# Shaping a minibinder against a BFN domain protein

A methionine, set in a strand that a binder can pair with, marks this site on a BFN domain-containing protein from Actinomycetes. All structures and binding outcomes here are computational estimates, and none has been measured.

Target: MISVIPIEVVGMAVPVPGEAPLMLLREPEGARRWLAIMIGYGEAEALVRAREQIAQPRPGTIELLGDVLAAFGQGLAAVELTEVRDGIFYADLVLASGTRVSARPSDAVALGLRQGAPIRVAEEVLDVASVQLEVEQETEGPAADVLDAEAEVARFRAELDGLRPEDFDDL

Starting binder, 70 residues: HRSDLTIRTRRYRVRSGGDTYEVILFEIRGRGALLFAVRIRVDGEPPPPGSLAIIDFRTDTLRPARLLRQ

The predicted pose of the binder on its target:
Amino acid sequence: MISVIPIEVVGMAVPVPGEAPLMLLREPEGARRWLAIMIGYGEAEALVRAREQIAQPRPGTIELLGDVLAAFGQGLAAVELTEVRDGIFYADLVLASGTRVSARPSDAVALGLRQGAPIRVAEEVLDVASVQLEVEQETEGPAADVLDAEAEVARFRAELDGLRPEDFDDL
Amino acid sequence: HRSDLTIRTRRYRVRSGGDTYEVILFEIRGRGALLFAVRIRVDGEPPPPGSLAIIDFRTDTLRPARLLRQ
């Protein structure tokens, strides 16, 4: 018997040092436990596109998946993270018909975000795989609020001109 | 090829555990990649193990964090 509870996509986390991004989710209420699921860069891009609802001239894979479901008269009722085994997370697309289709967590969540479907997690997944994060909350520091943000934007723009495509391509 | 990529860099100074770090986020828009930044302490000491930069979709902010080992 599987009890599922709501979970929210908080965003992504980037290890420092490290390169593999993490999809970051958290219970909205109760114990407010965290899940951090390692994903690839293409999966991270799909999450950003889904969160921003960016339309493209040609559908990407997640958009195409939604179009295929719609063509078969199916709606997405929910996304559920169902299991973790040996560090691998499993998810289902729960269709309006009740049919369940297995998917990578990142793909399922991206589709769910794009379509506004609820995202849920089996409580056993949280029991086994939740992580503790120490997250710094910004306090009422006036210098931290304004000066860092504006200065960092200027520095980021200047640094962009120095990067070359080969600095990013080893995959 | 990769020459058509749009590259954005975001750099933040963030506080975590009493220390200050620089986090540089390279975001590549177009086909194929989102690159993520190297974080260093202001005084040059490397960040502690488990250090993360959280990109919060809800607030569009970058927050430092640390993943605790179990």
């Amino acid at each position: 018997m599987i009890s599922v509870i709501p979970i929210e996509v908080v965003g992504m986390a980037v290890p420092v040092p490290g390169e593999a991004p993490l999809m970051l989710l958290r219970e909205p209420e109760g114990a407010r436990r965290w899940l951090a699921i390692m994903i690839g860069y293409g999966e991270a891009e799909a999450l950003v596109r889904a969160r921003e609802q960016i339309a493209q001239p040609r559908p990407g894979t997640i958009e195409l998946l939604g179009d295929v479901l719609a063509a078969f008269g199916q709606g997405l009722a929910a996304v559920e993270l169902t299991e973790v085994r040996d560090g691998i997370f499993y998810a289902d697309l729960v269709l309006a018909s009740g049919t369940r289709v297995s998917a990578r967590p990142s793909d399922a969540v991206a589709l769910g975000l794009r379509q506004g479907a609820p995202i849920r997690v089996a409580e056993e997944v949280l029991d086994v795989a939740s992580v503790q994060l120490e997250v710094e909350q910004e306090t009422e520091g006036p210098a931290a609020d304004v000066l860092d943000a504006e200065a960092e934007v200027a520095r980021f723009r200047a640094e962009l001109d120095g990067l070359r495509p080969e600095d990013f391509d080893d995959l | 090829h990769r020459s058509d990529l749009t590259i954005r860099t975001r750099r933040y100074r963030v506080r975590s555990g009493g220390d200050t770090y620089e986090v540089i986020l390279f975001e590549i828009r177009g086909r194929g990649a989102l690159l993520f930044a190297v974080r260093i302490r202001v005084d040059g000491e490397p960040p502690p193990p488990g250090s993360l930069a959280i990109i919060d979709f809800r607030t569009d902010t970058l927050r430092p964090a640390r993943l605790l080992r179990q």

The binder's fourth strand pairs with the target's M12 to V16, and its fifth strand and following loop with the target's Q132 to E136. Each mutant is built on, and compared with, the best binder so far, called the working design.

## R39K + L52Y

Binder R39 has no steady partner, while L52, in strand 4, packs against target A13, P15 and L22. What do lysine and tyrosine do here?

Predicted binding is weaker, and no reliable pose emerges. Tyrosine may crowd leucine's nonpolar patch, though neither replacement is isolated. The starting binder stays.

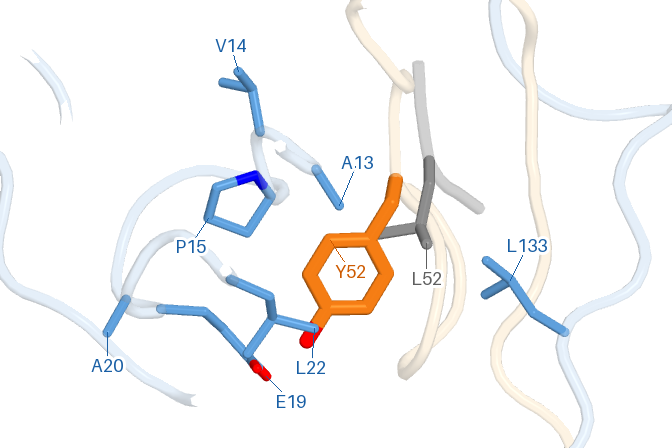
L52Y near target A13, P15 and L22, with the old side chain gray, the new orange and target residues blue. The close-ups each come from a single predicted structure, whose polar contacts are dashed; some don't hold up in repeat predictions, and the text doesn't count them.

## I24T

Binder I24, in strand 2, makes no lasting target contact. Does a smaller, polar threonine matter?

The modelled interface improves, and this becomes the working design. T24 only grazes target E152, so the benefit may be indirect: binder V38 gains packing on target V14 and P15, although other contacts lapse.

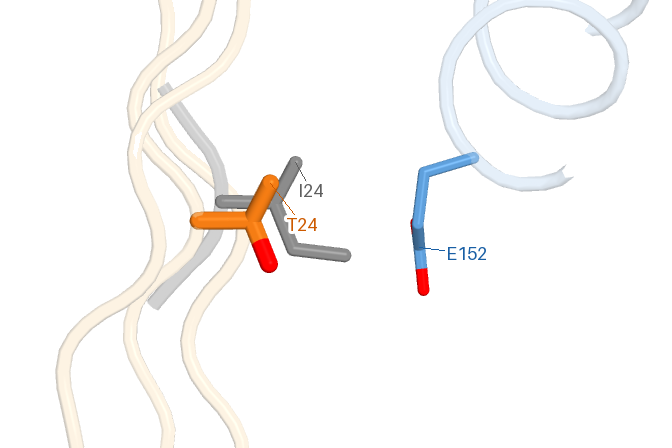
I24T near target E152, with the old binder laid onto the new pose.

## L34F

Binder L34, in strand 3, rests against the target's helical E45. How does a ring compare?

The replacement is predicted to be tolerated but is not kept. F34 also packs on E45, apparently adding nothing that leucine lacks.

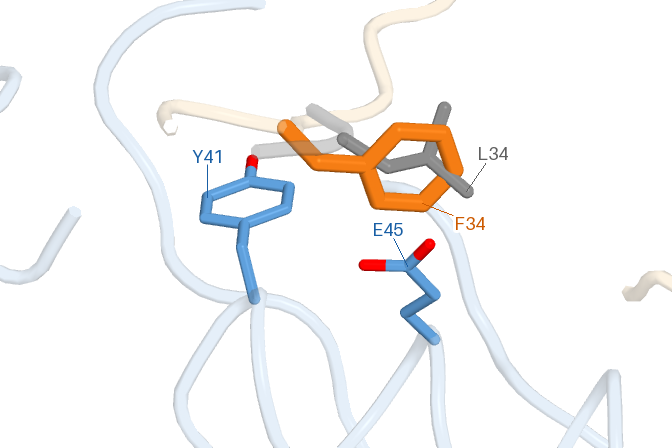
L34F beside target Y41 and E45.

## R58N + T61V

The binder's loop residue R58 forms a salt bridge with target E8, and T61 brushes target E138. What follows from asparagine and valine?

The pair is predicted to destabilize the complex greatly and is dropped. No dependable pose remains. Losing the charge that complements E8 is a plausible cause, but valine may contribute.

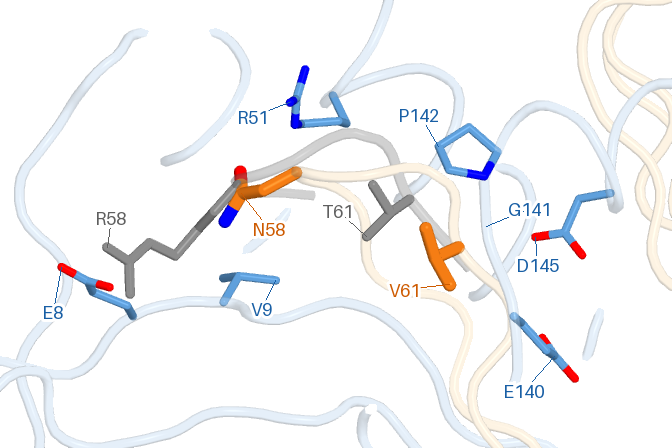
R58N + T61V with target E8, R51 and E140 among the surrounding residues.

## L34A + A65G

Binder L34 packs on target E45, and A65, in strand 5, on target L133 and V135. What happens when both shrink?

Predicted binding is much weaker, so both are discarded. A34 scarcely reaches E45, and G65 only skims target E134 and V135. Either loss of packing could matter, and glycine's flexibility may also loosen the strand.

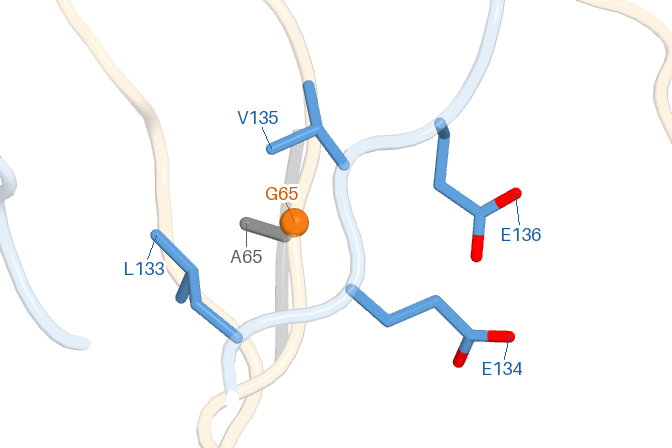
A65G beside target L133 to E136.

## Y12F + D56Q

Binder Y12 lies against target P142, while D56 lightly touches target V10. How does the mutant fare without that hydroxyl and that charge?

The modelled interface deteriorates sharply, leaving no trustworthy pose, and the mutant is set aside. The earlier contacts do not explain so large a loss.

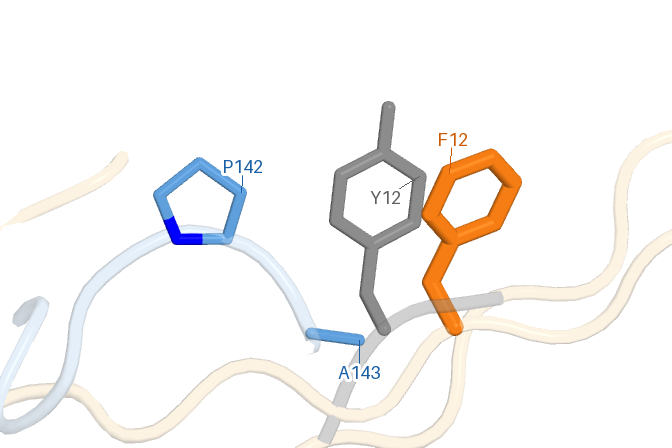
Y12F near target P142 and A143, with the mutant laid onto the earlier pose.

## V38A + P64Y

Binder V38 packs on target V14 and P15, while P64 packs on target E136 and shares a backbone hydrogen bond with it. What do alanine and tyrosine bring?

Together they are computed to be favorable and enter the working design. A38 retains V14, Y64 retains both E136 interactions, and binder L25 now reaches V14. Alanine may allow a closer fit, or tyrosine may suit a strand better than proline; the credit cannot be divided.

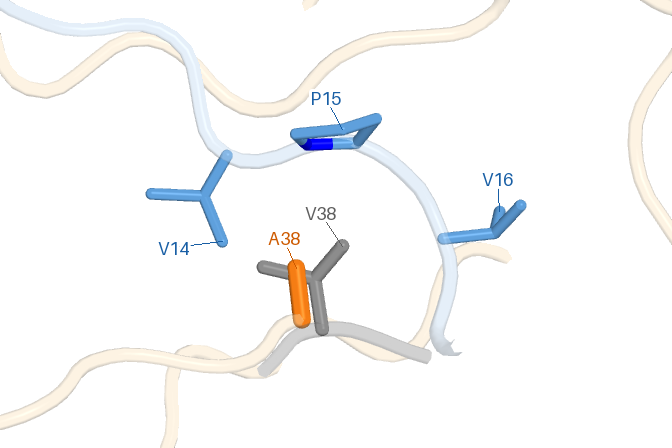
V38A beside target V14, P15 and V16.

## R11H + A53S

Binder R11 packs on target V146 and forms a salt bridge with target E152, while A53 bonds to the backbone of target V14. What is the effect of histidine and serine?

The pair is predicted to be damaging and is left behind. S53 keeps the backbone bond, but H11 only brushes target A143, A149 and E152. Shorter and mostly neutral, histidine is the likelier cause.

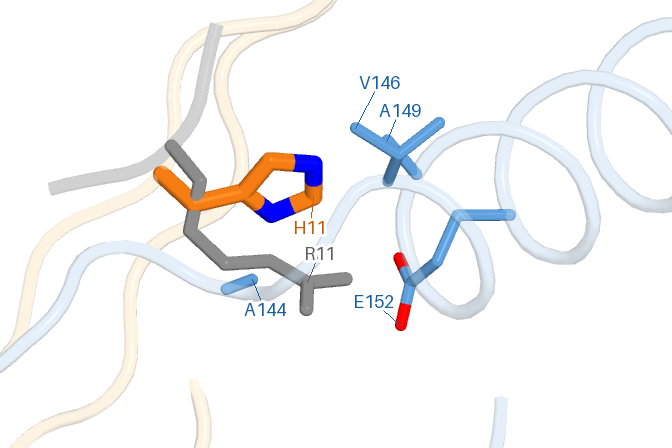
R11H near target V146, A149 and E152.

## L68I

The binder's loop residue L68 bonds to the backbone of target Q132 and packs on Q132 and E134. Does its isomer behave differently?

Predicted binding is essentially unchanged, and leucine stays. I68 makes the same contacts, suggesting that the branch point matters little.

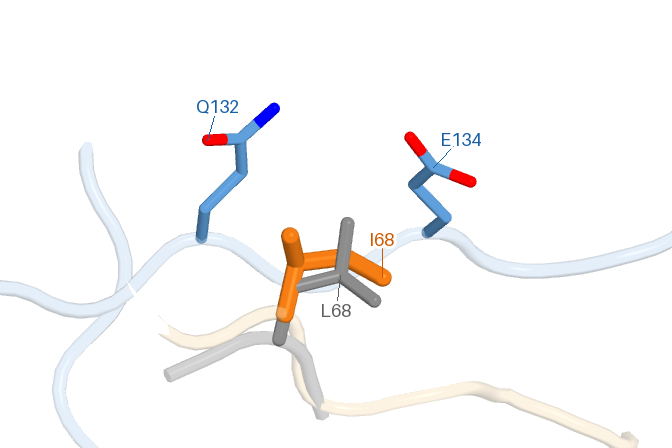
L68I beside target Q132 and E134.

## R13E + A33F

Binder R13 skims target G141 and A143, and A33 packs on target L171. What comes of a charge reversal and an added ring?

The modelled interface holds level, so neither is adopted. E13 just touches target T139 and E140, and F33 target E45 and R49. Both seem too loosely engaged to count for much.

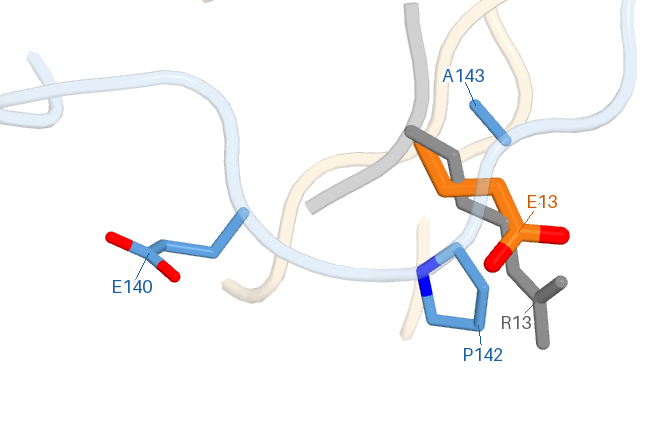
R13E near target E140, P142 and A143.

## R2N + L68Y

Binder R2 hydrogen-bonds with target R157 and L160 and packs on target F168, while L68 lies along target Q132 and E134. How do asparagine and tyrosine compare?

The mutant is predicted to be tolerated, without displacing the working design. N2 keeps only a faint touch on R157, while Y68 preserves leucine's contacts and adds a hydrogen bond to E134. The effects may cancel, or both be small.

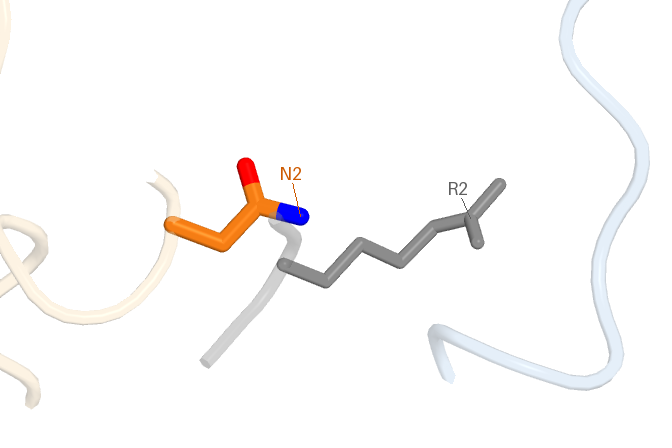
R2N with the old binder laid onto the new pose and no target residue close enough to draw.

## Y12F + L67M

Binder Y12 contacts target P142, and L67 packs on target V131 and L133. What happens with phenylalanine and methionine?

Predicted binding stays about the same, and neither is retained. F12 packs on target E138 instead, and M67 keeps L133 but loses V131. This points to D56Q in the earlier Y12F mutant's loss, although the background has since changed.

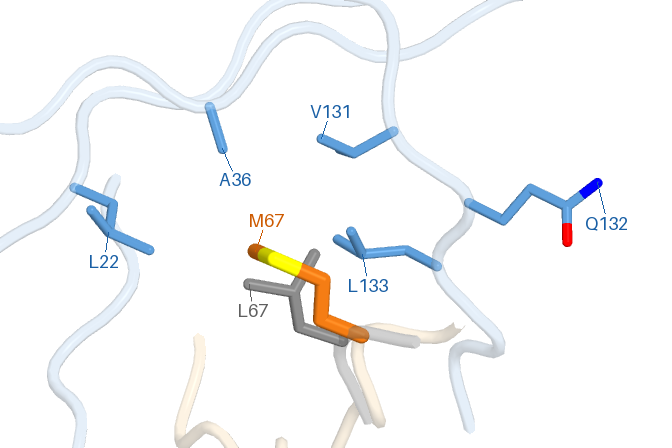
L67M among target L22, V131 and L133.

## A33R + I55L

Binder A33 packs on target L171, while I55 bonds to the backbone of target M12 and packs on target V14. What do arginine and leucine change?

They are predicted to stabilize the complex and join the working design. R33 forms a salt bridge with target E45, and L55 keeps the backbone bond but releases V14. The charge pair is an appealing explanation, though never tested alone.

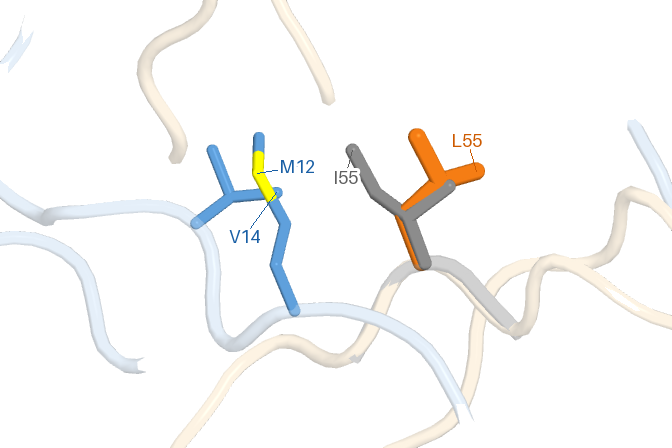
I55L beside target M12 and V14.

## F26H + Y64P

Binder F26, in strand 2, packs on the target's helical E152 and F156, and Y64 pairs with target E136. What results from histidine and a return to proline?

The combination is computed to be unfavorable and is not kept. P64 preserves the E136 contacts, whereas H26 loses F156, and binder R11 loses its salt bridge to target E152. Poorer packing on the helix may be responsible.

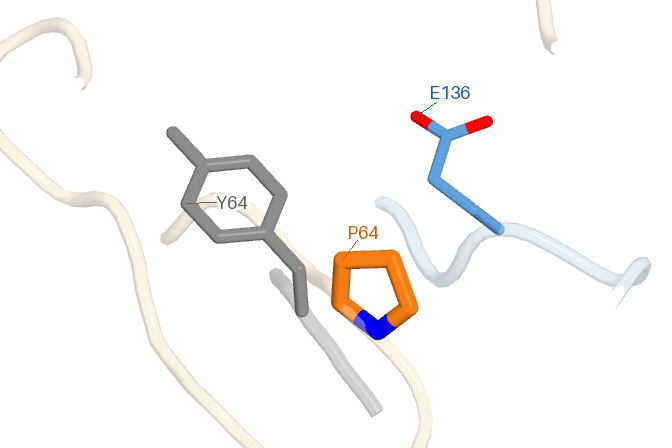
Y64P beside target E136.

## F26H + L34F

Binder F26 sits on target E152 and F156, while L34 packs on target E45 and hydrogen-bonds to it through the backbone. How do histidine and phenylalanine combine?

Predicted binding is far weaker, and the working design stands. H26 has no stable contact, and F34 trades E45 for target V48. L34F was neutral earlier, so its effect may depend on other replacements, including neighboring R33.

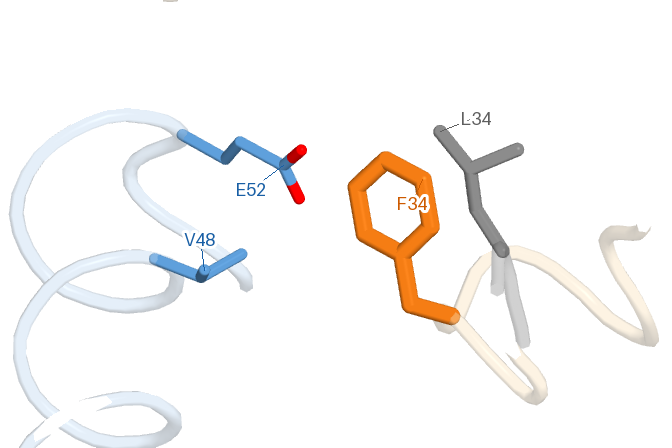
L34F near target V48 and E52, with the old binder laid onto the new pose.

## F26H

Binder F26 packs against target E152 and F156. What does histidine do alone?

The modelled interface deteriorates, so phenylalanine remains. H26 keeps F156 but loses E152, and binder E27 lies near the like-charged target E52. In every F26H mutant, the smaller, more polar ring loses some helix contact, which probably contributes to each decline.

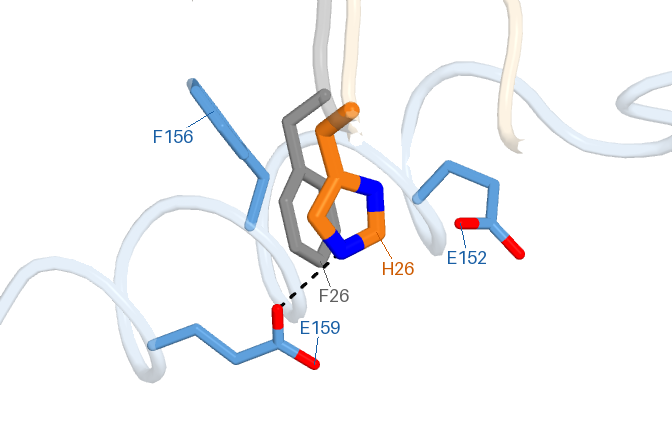
F26H beside target E152, F156 and E159.

## I40F

Binder I40, in strand 3, packs on target V16. How does a larger hydrophobic side chain fare?

It is predicted to be damaging and is not adopted. The pose shifts, F40 merely grazes target V14, and binder L25 loses its packing on V14. The ring is probably too bulky for isoleucine's place.

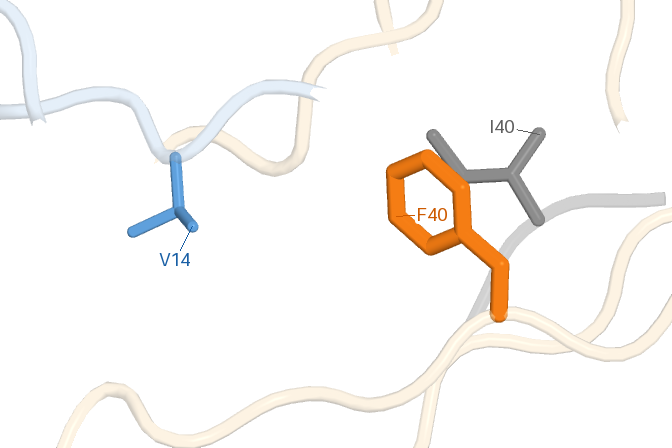
I40F near target V14, with the old binder laid onto the new pose.

## What this target wants

The best design carries I24T + A33R + V38A + I55L + P64Y. Its interface is confidently modelled, and its predicted binding is far stronger than the starting binder's.

Final binder: HRSDLTIRTRRYRVRSGGDTYEVTLFEIRGRGRLLFAARIRVDGEPPPPGSLAILDFRTDTLRYARLLRQ

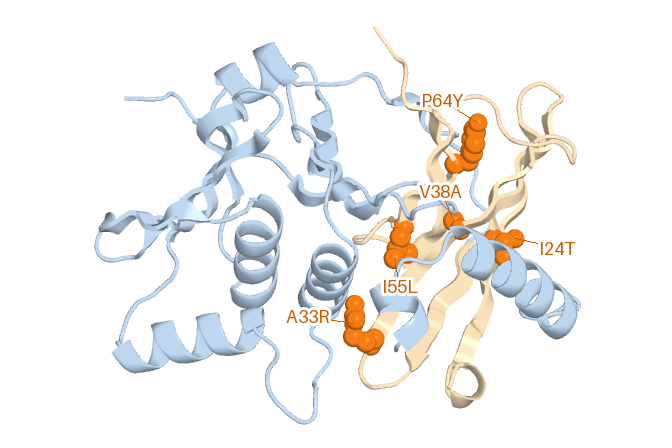
The final complex, target pale blue and binder pale orange, with changed side chains as orange spheres.

The predictions favor two stretches of backbone pairing: binder A53, L55 and F57 with target V14, M12 and V10, and binder Y64, R66 and L68 with target E136, E134 and Q132. Nonpolar side chains line them, notably binder L52, A65, L67 and F57, which was never varied and packs on target M12, L47 and V48.

The clearest computed preferences are for the binder's phenylalanine at 26, against target F156, isoleucine at 40, against target V16, and threonine at 24. Paired replacements suggest keeping binder R11, R33 and R58 opposite target E152, E45 and E8, along with A38 and Y64. Binder position 68 accepts varied side chains.

The models argue against histidine at binder position 26 and phenylalanine at 40. Less certainly, they discourage tyrosine at 52, glutamine at 56, and shrinking 34 and 65 together.